Mutations in a nanobody designed against a DUF5329 protein

The target was a DUF5329 domain-containing protein from a Deltaproteobacteria bacterium. Its site comprised a helical face, adjacent strands and nearby loops.

Target sequence: MKNLTIATFWLFLLFAASSSLYAESPAVEKQKIEALIKQVSDLKEAKFIRNGSTYEVSSALRLLHGKWDANAAEIKTARDFIDKIASVSGTSGKPYLIRFKDGREITSREYLLAELQKLEP

Starting nanobody: QVQLQESGGGLVQAGGSLTLSCAVSGLTGSIDAMGWFRQAPGKEREFVAAISWSGGSTYYTDSVKGRFTISRDNAKNTVFLQMNSLKPEDTAVYYCAADFFIPPENVGRSDEYDYWGQGTQVTVSS

Computed backbone of the complex, before any changes:
């Protein structure tokens, strides 16, 4: 009885501490998402590829903002934004691609995760 | 949270008319494109009609031109499909679709639409 209670208390403390290590404040996470969107907007010469169709960056920004606004309740972190909004077509499941001026292509997810890493020490 | 709901389907005699409607709820942003697609048994889903804000126009597949009219009520984020001169080959499940941005040349591509309704059955008897 007493030993079980002590073990339950320690497990609860470990769980609570682990939870706090994974989350920044909502304002900080929103700032990260806005910084990621800014990085995309600064890609003036790049193209956004959705389901094999080429989009101008301005069109991609409209799409990302619309999806974010529609799913705001589910987006708590910058990683949520990348995974749930900016990575794949909702219908086809195909990854979004970014084609740079030099012709190099990477997934939107790969690009944004790399940019997010620069924002998080 | 974004939901599309079709209504207005049913059974109609050839030559008759139906009006389908599609209401969008759960939005905080503006829809740029709304469209209708249909799927007959054993066939692939096909484009019927779309309306595009960024394109400033309406779009139709050839087999429905002159018979179907798409329109919208922007105040309610609702799109309508008026179907006149219905034929047995118009029998299908009709799906409403929407997206926040589609280039006008792509409004007929189903993989460009991220939001879909559950569908409404239209049956045209001979």
């Amino acid at each position: 009885m007493k030993n079980l209670t002590i073990a339950t208390f320690w497990l609860f403390l470990l769980f609570a501490a682990s939870s706090s290590l994974y989350a920044e404040s909502p304002a900080v996470e929103k700032q990260k998402i806005e910084a990621l969107i800014k990085q995309v907007s600064d890609l003036k010469e790049a193209k956004f590829i959705r389901n094999g169709s080429t989009y101008e960056v301005s069109s991609a920004l409209r799409l990302l903002h619309g999806k974010w606004d529609a799913n705001a309740a589910e987006i708590k972190t910058a990683r949520d934004f990348i995974d749930k909004i900016a990575s794949v077509s909702g219908t086809s499941g195909k990854p979004y691609l970014i084609r740079f001026k030099d012709g190099r292509e990477i997934t939107s997810r790969e690009y944004l995760l790399a940019e997010l890493q620069k924002l998080e020490p | 949270q974004v939901q599309l709901q079709e209504s207005g389907g049913g059974l109609v005699q050839a030559g008759g008319s139906l009006t389908l409607s599609c209401a969008v709820s759960g939005l905080t942003g503006s829809i740029d494109a709304m469209g209708w697609f249909r799927q007959a048994p054993g066939k692939e889903r096909e484009f019927v009609a779309a309306i595009s804000w960024s394109g400033g126009s309406t779009y139709y597949t050839d087999s429905v031109k002159g018979r179907f009219t798409i329109s919208r009520d922007n105040a309610k984020n609702t799109v309508f499909l008026q179907m006149n001169s219905l034929k047995p080959e118009d029998t299908a499940v009709y799906y409403c679709a929407a997206d926040f941005f589609i280039p006008p040349e792509n409004v007929g591509r189903s993989d460009e639409y991220d939001y879909w309704g559950q569908g409404t059955q239209v049956t045209v008897s001979s």

The helical face spanned target S59 to A70, the strands and their turn target R50 to Y55, and another loop target S89 to T91. Residues not labelled as the target's belong to the nanobody, and numbering is sequential along each chain. All structures and outcomes were computed, not measured. Each variant was compared with the parent, the best design at that point.

1. N106S and D114W altered the CDR3 loop, where N106 hydrogen-bonded to target S53, and D114 formed a salt bridge with target R50 and bonded to the backbone of target G90. The variant was a poorer predicted binder. It could not be placed reliably; losing the charge at 114 was a plausible but unisolated cause.

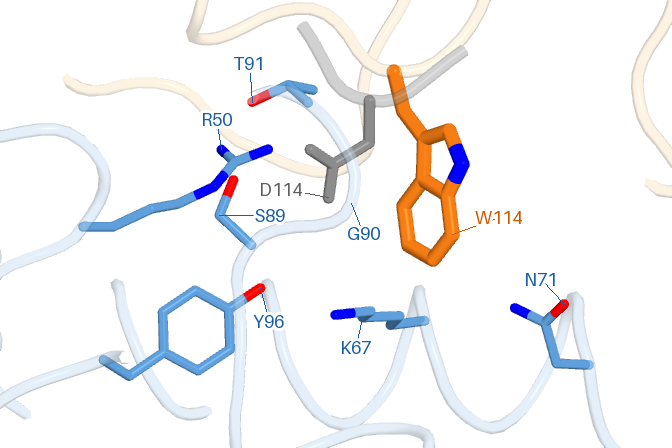
D114W with target R50, K67 and S89 to T91, showing the old side chain in gray, the new in orange and target residues in blue. The close-ups each come from a single predicted structure, whose polar contacts are dashed; some don't hold up in repeat predictions, and the text doesn't count them.

2. F101L replaced a CDR3 ring that lay against target Y55, S59 and R62. The calculation showed no clear preference, and the parent stayed. Leucine kept the backbone bond to target R50 and touched target Y55, S59 and L63, suggesting that an aliphatic side chain could also serve.

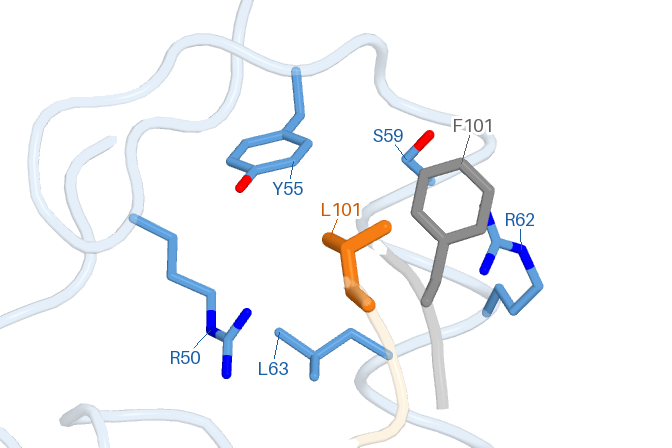
F101L beside target Y55, S59, R62 and L63.

3. G26S changed a CDR1 glycine that grazed target A70, and E112Q a CDR3 glutamate bonded to target Y55 and, through its backbone, target R50. The modelled interface improved greatly, and both mutations were carried forward. Q112 kept those bonds and added one to the backbone of target R50, while S26 made no stable contact. Unlike a carboxylate, an amide can donate hydrogen bonds, which may explain the gain, although this variant did not separate the mutations.

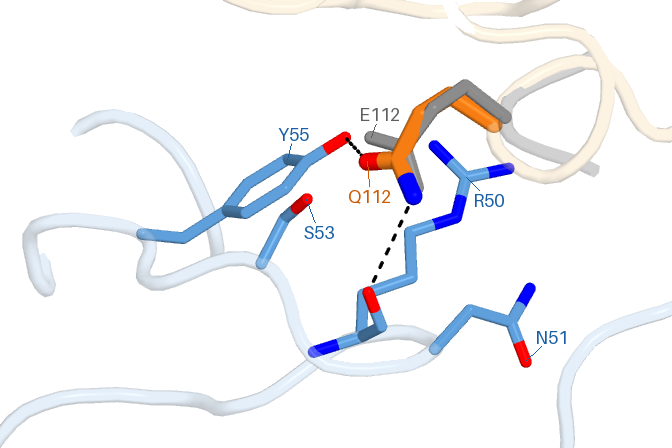
E112Q among target R50, N51, S53 and Y55.

4. N106L replaced an asparagine that now only brushed target S53, T54 and Y55. This better predicted binder became the parent. Leucine rested against target S53 and Y55, probably covering the strand surface more effectively than the loosely engaged amide.

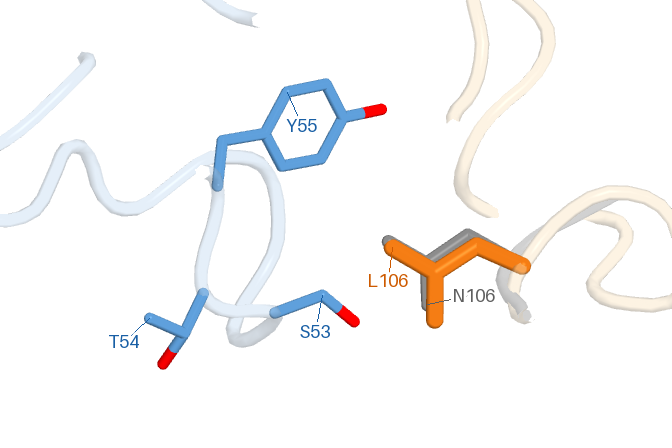
N106L beside target S53, T54 and Y55.

5. S54A, D99H and F101I were combined. S54 in CDR2 had bonded to target R62, D99 in CDR3 had formed a salt bridge with target R50, and F101 had contacted target S59, R62 and L63. The calculation strongly disfavored the variant. H99 reached target R50 without a salt bridge, A54 only grazed target R62, and I101 lost target S59 and the backbone bond to target R50. Any of these losses could have contributed.

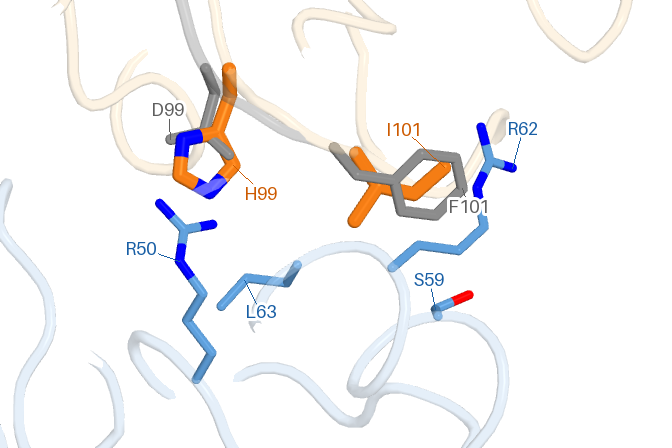
F101I and D99H with target R50, S59, R62 and L63.

6. F100Y, F101N and Q112R changed the ring lying on target G66, K67 and A70, its neighbor against the same helix, and the amide bonded to target R50, S53 and Y55. Predicted binding was much poorer. No dependable complex emerged, though lost nonpolar packing or a positive charge near target R50 might have been responsible.

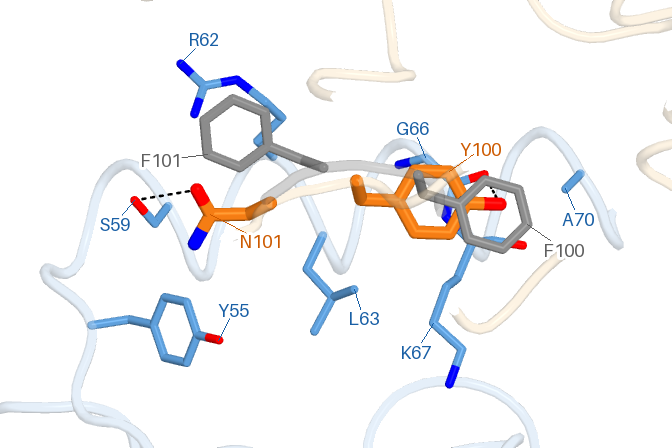
F100Y and F101N with target S59, R62, L63, G66, K67 and A70.

7. F101Y added a hydroxyl to the ring contacting target S59, R62 and L63. The modelled interface was about as good as before, and the parent was retained. Tyrosine still met target S59 and R62, and its hydroxyl apparently added nothing useful.

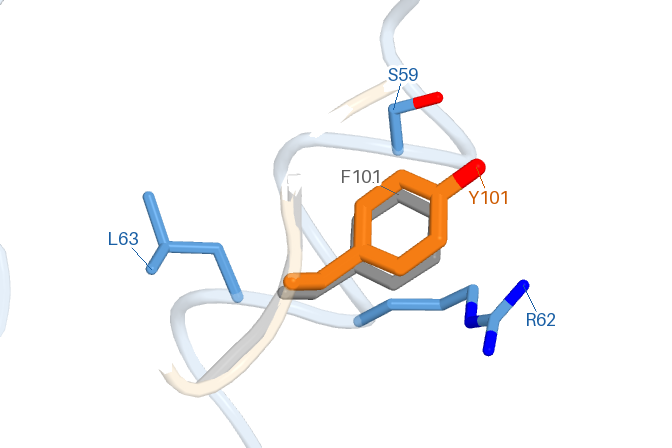
F101Y beside target S59, R62 and L63.

8. P103L, Q112N and D114N altered a proline against target Y55, the glutamine bonded to the target strands, and the aspartate linking target R50 with target S89 to T91. The result was a far poorer predicted binder. Its position was uncertain, leaving the shorter reach at 112, the lost charge at 114 and a looser loop as possible causes.

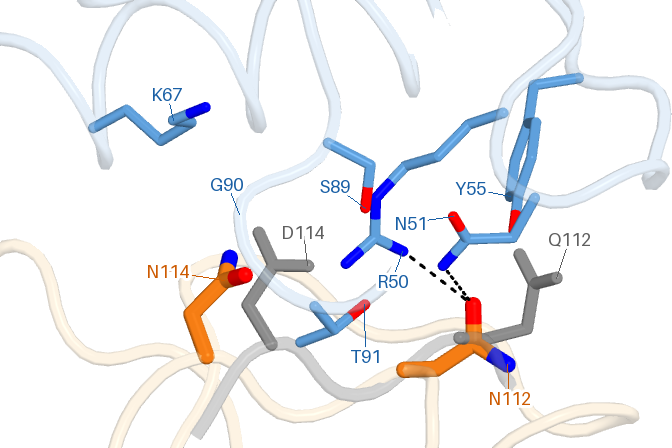
D114N and Q112N with target R50, N51, Y55 and S89 to T91.

9. F101Q alone replaced the ring against target S59, R62 and L63 with a polar amide. The modelled interface deteriorated sharply. Glutamine touched the same residues and bonded to target R62, but its backbone bond to target R50 was absent, as was the bond from S54 to target R62. Since leucine and tyrosine were tolerated, this patch probably needed nonpolar bulk.

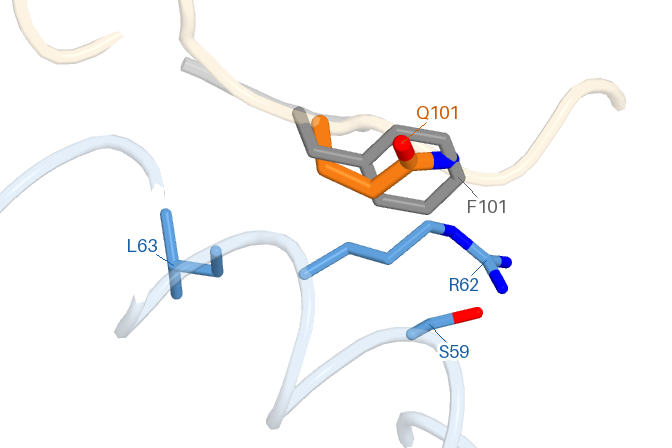
F101Q beside target S59, R62 and L63.

10. P103I, D111T and D114N changed the proline on target Y55, an aspartate whose backbone bonded to target N51, and an aspartate paired with target R50. The variant was heavily disfavored by the calculation. Its contacts could not be assigned, but it shared the loss of P103 and D114 with variant 8.

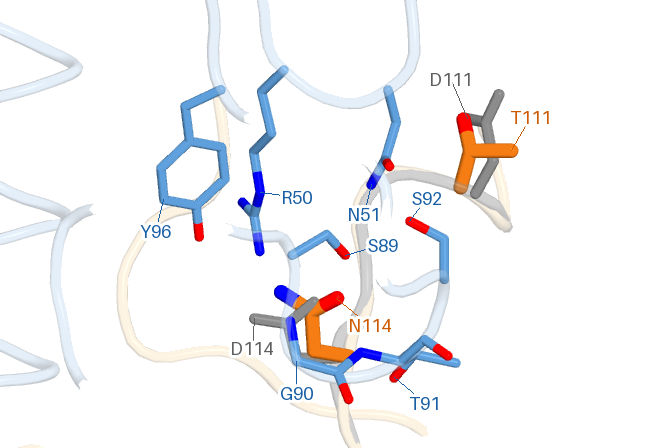
D114N and D111T, laid onto the parent's pose, with target R50, N51 and S89 to S92.

11. S26G restored the original glycine in place of a serine lacking stable target contact. Predicted binding was essentially unchanged, so S26 stayed. Glycine made no lasting contact either, pointing to E112Q as the source of the gain in variant 3.

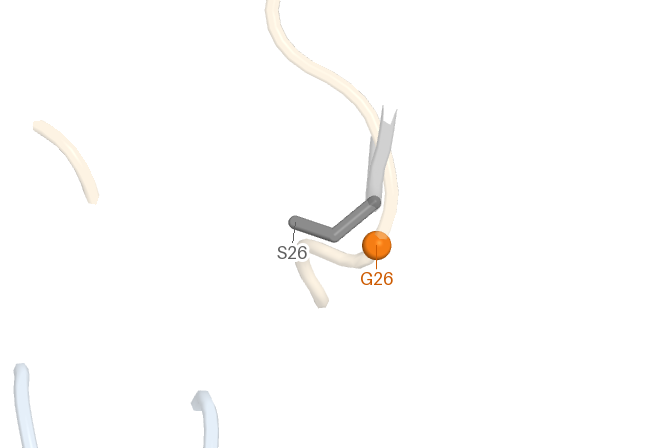
S26G, with no target residue near enough to draw.

12. D99N, P103T and Y113Q affected a salt bridge to target R50, packing against target Y55, and a residue whose backbone bonded to target T91. This was a much poorer predicted binder. No trustworthy arrangement was found, so lost charge pairing and altered loop shape remained conjectures.

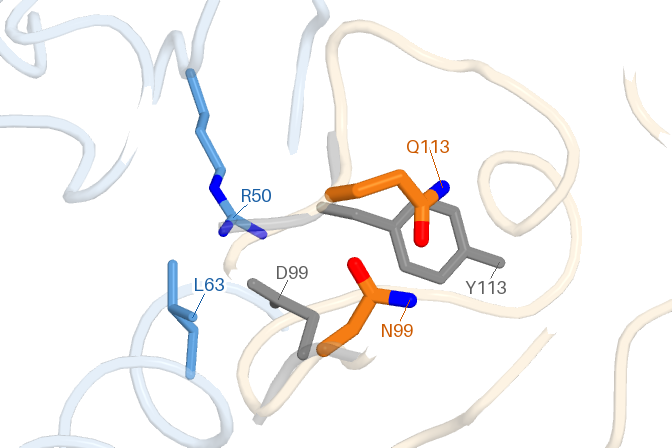
Y113Q and D99N, superposed on the parent's pose, with target R50 and L63.

13. D99I and R109Y replaced an aspartate paired with target R50 and a CDR3 arginine bonded to target S53. The modelled interface deteriorated. I99 lay against target L63 and Y109 found no stable partner, suggesting that the new nonpolar contact did not repay the lost polar ones.

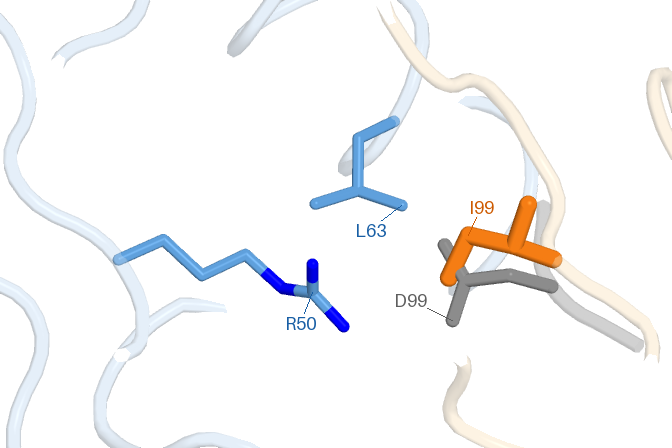
D99I with target R50 and L63.

14. G29S, F101Y and R109K changed a CDR1 glycine without lasting contact, the ring on target S59, R62 and L63, and the arginine bonded to target S53. The calculation favored the variant, which became the parent. S29 remained unengaged, Y101 kept the packing but lost the backbone bond to target R50, and K109 only skimmed target S53. These contacts did not explain the gain, and F101Y alone had been neutral.

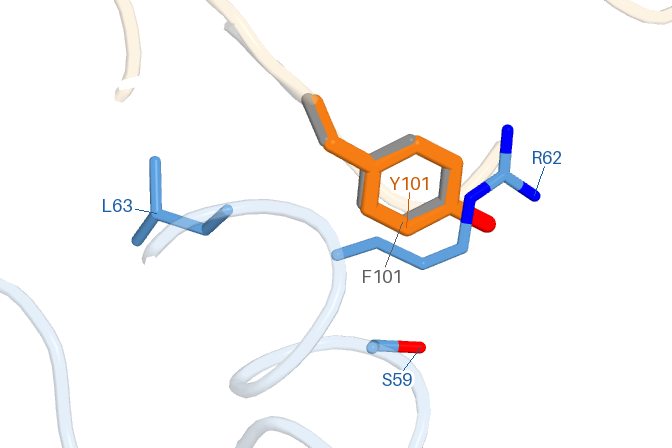
F101Y against target S59, R62 and L63.

15. A33T in CDR1 and G55S in CDR2 enlarged residues with no persistent target contact. The prediction scarcely moved, and neither was kept. Both new residues remained unengaged, and a salt bridge from D32 to target R62 brought no evident benefit.

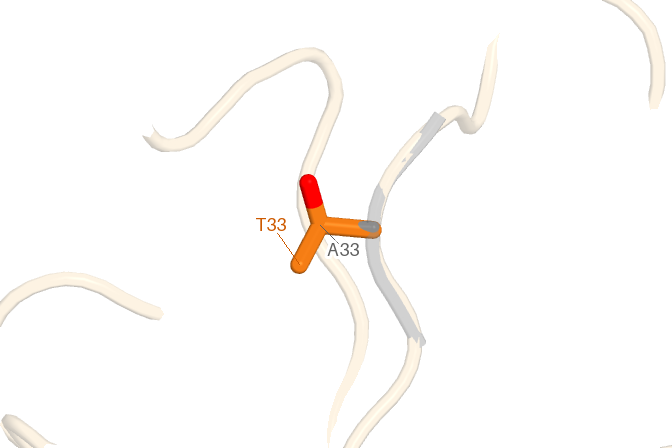
A33T, with no target residue within drawing range.

16. P103M and D114Q replaced the proline on target Y55 and the aspartate joining target R50 to target S89, G90 and T91. The modelled interface deteriorated greatly. M103 contacted target Y55 and S59, while Q114 touched target G90 and T91 without the salt bridge or hydrogen bonds. Q112 also lost its bonds to target R50, suggesting an interdependent polar network, although neither mutation was isolated.

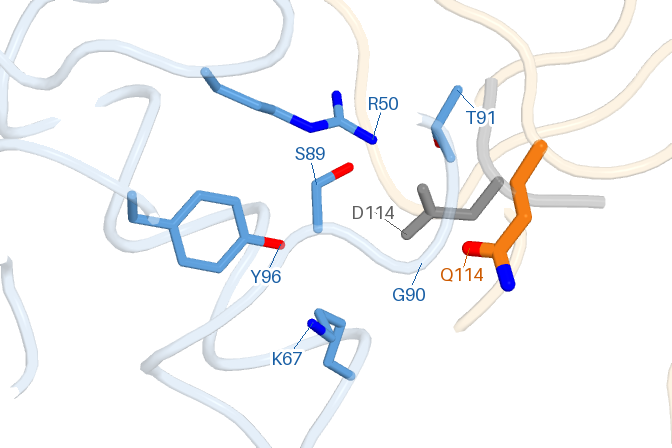
D114Q with target R50, K67, S89 to T91 and Y96.

17. D99N and F100L changed an acidic partner of target R50 and the ring covering target G66, K67 and A70. The calculation strongly disfavored the pair. N99 only grazed target R50 and L63, and L100 retained just target K67. Both lost charge pairing and reduced helix coverage may have mattered.

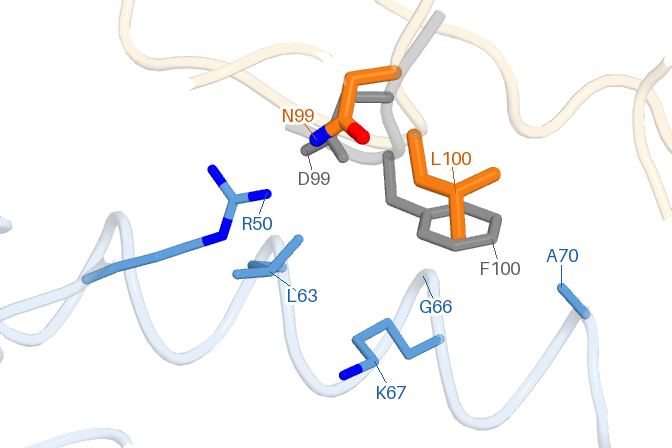
F100L and D99N with target R50, L63, G66, K67 and A70.

The best design was variant 14, a far better predicted binder than the starting nanobody. It carried G26S, G29S, F101Y, N106L, R109K and E112Q.

Final sequence: QVQLQESGGGLVQAGGSLTLSCAVSSLTSSIDAMGWFRQAPGKEREFVAAISWSGGSTYYTDSVKGRFTISRDNAKNTVFLQMNSLKPEDTAVYYCAADFYIPPELVGKSDQYDYWGQGTQVTVSS

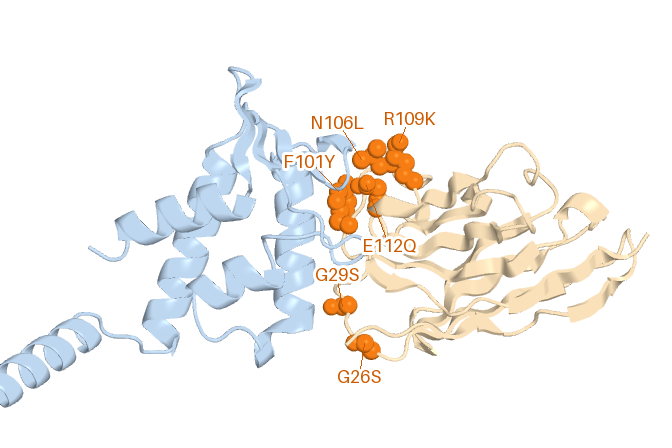
The final complex, with the target pale blue, the nanobody pale orange and side chains differing from the start as orange spheres.

The predictions favored an interface carried by CDR3. Its polar center placed aspartates at 99 and 114 against target R50, with D114 also bonding to target S89 to T91, and glutamine at 112 bonding to the backbone of target R50. Its nonpolar contacts used F100 over target G66, K67 and A70, phenylalanine, tyrosine or leucine at 101 near target S59, and P103 and L106 against target Y55.

The clearest change to avoid was a polar amide at 101. Every variant that replaced D99, F100, P103, Q112 or D114 was also disfavored, although those mutations always came with others. Changes tried at 26, 33 and 55 made little predicted difference.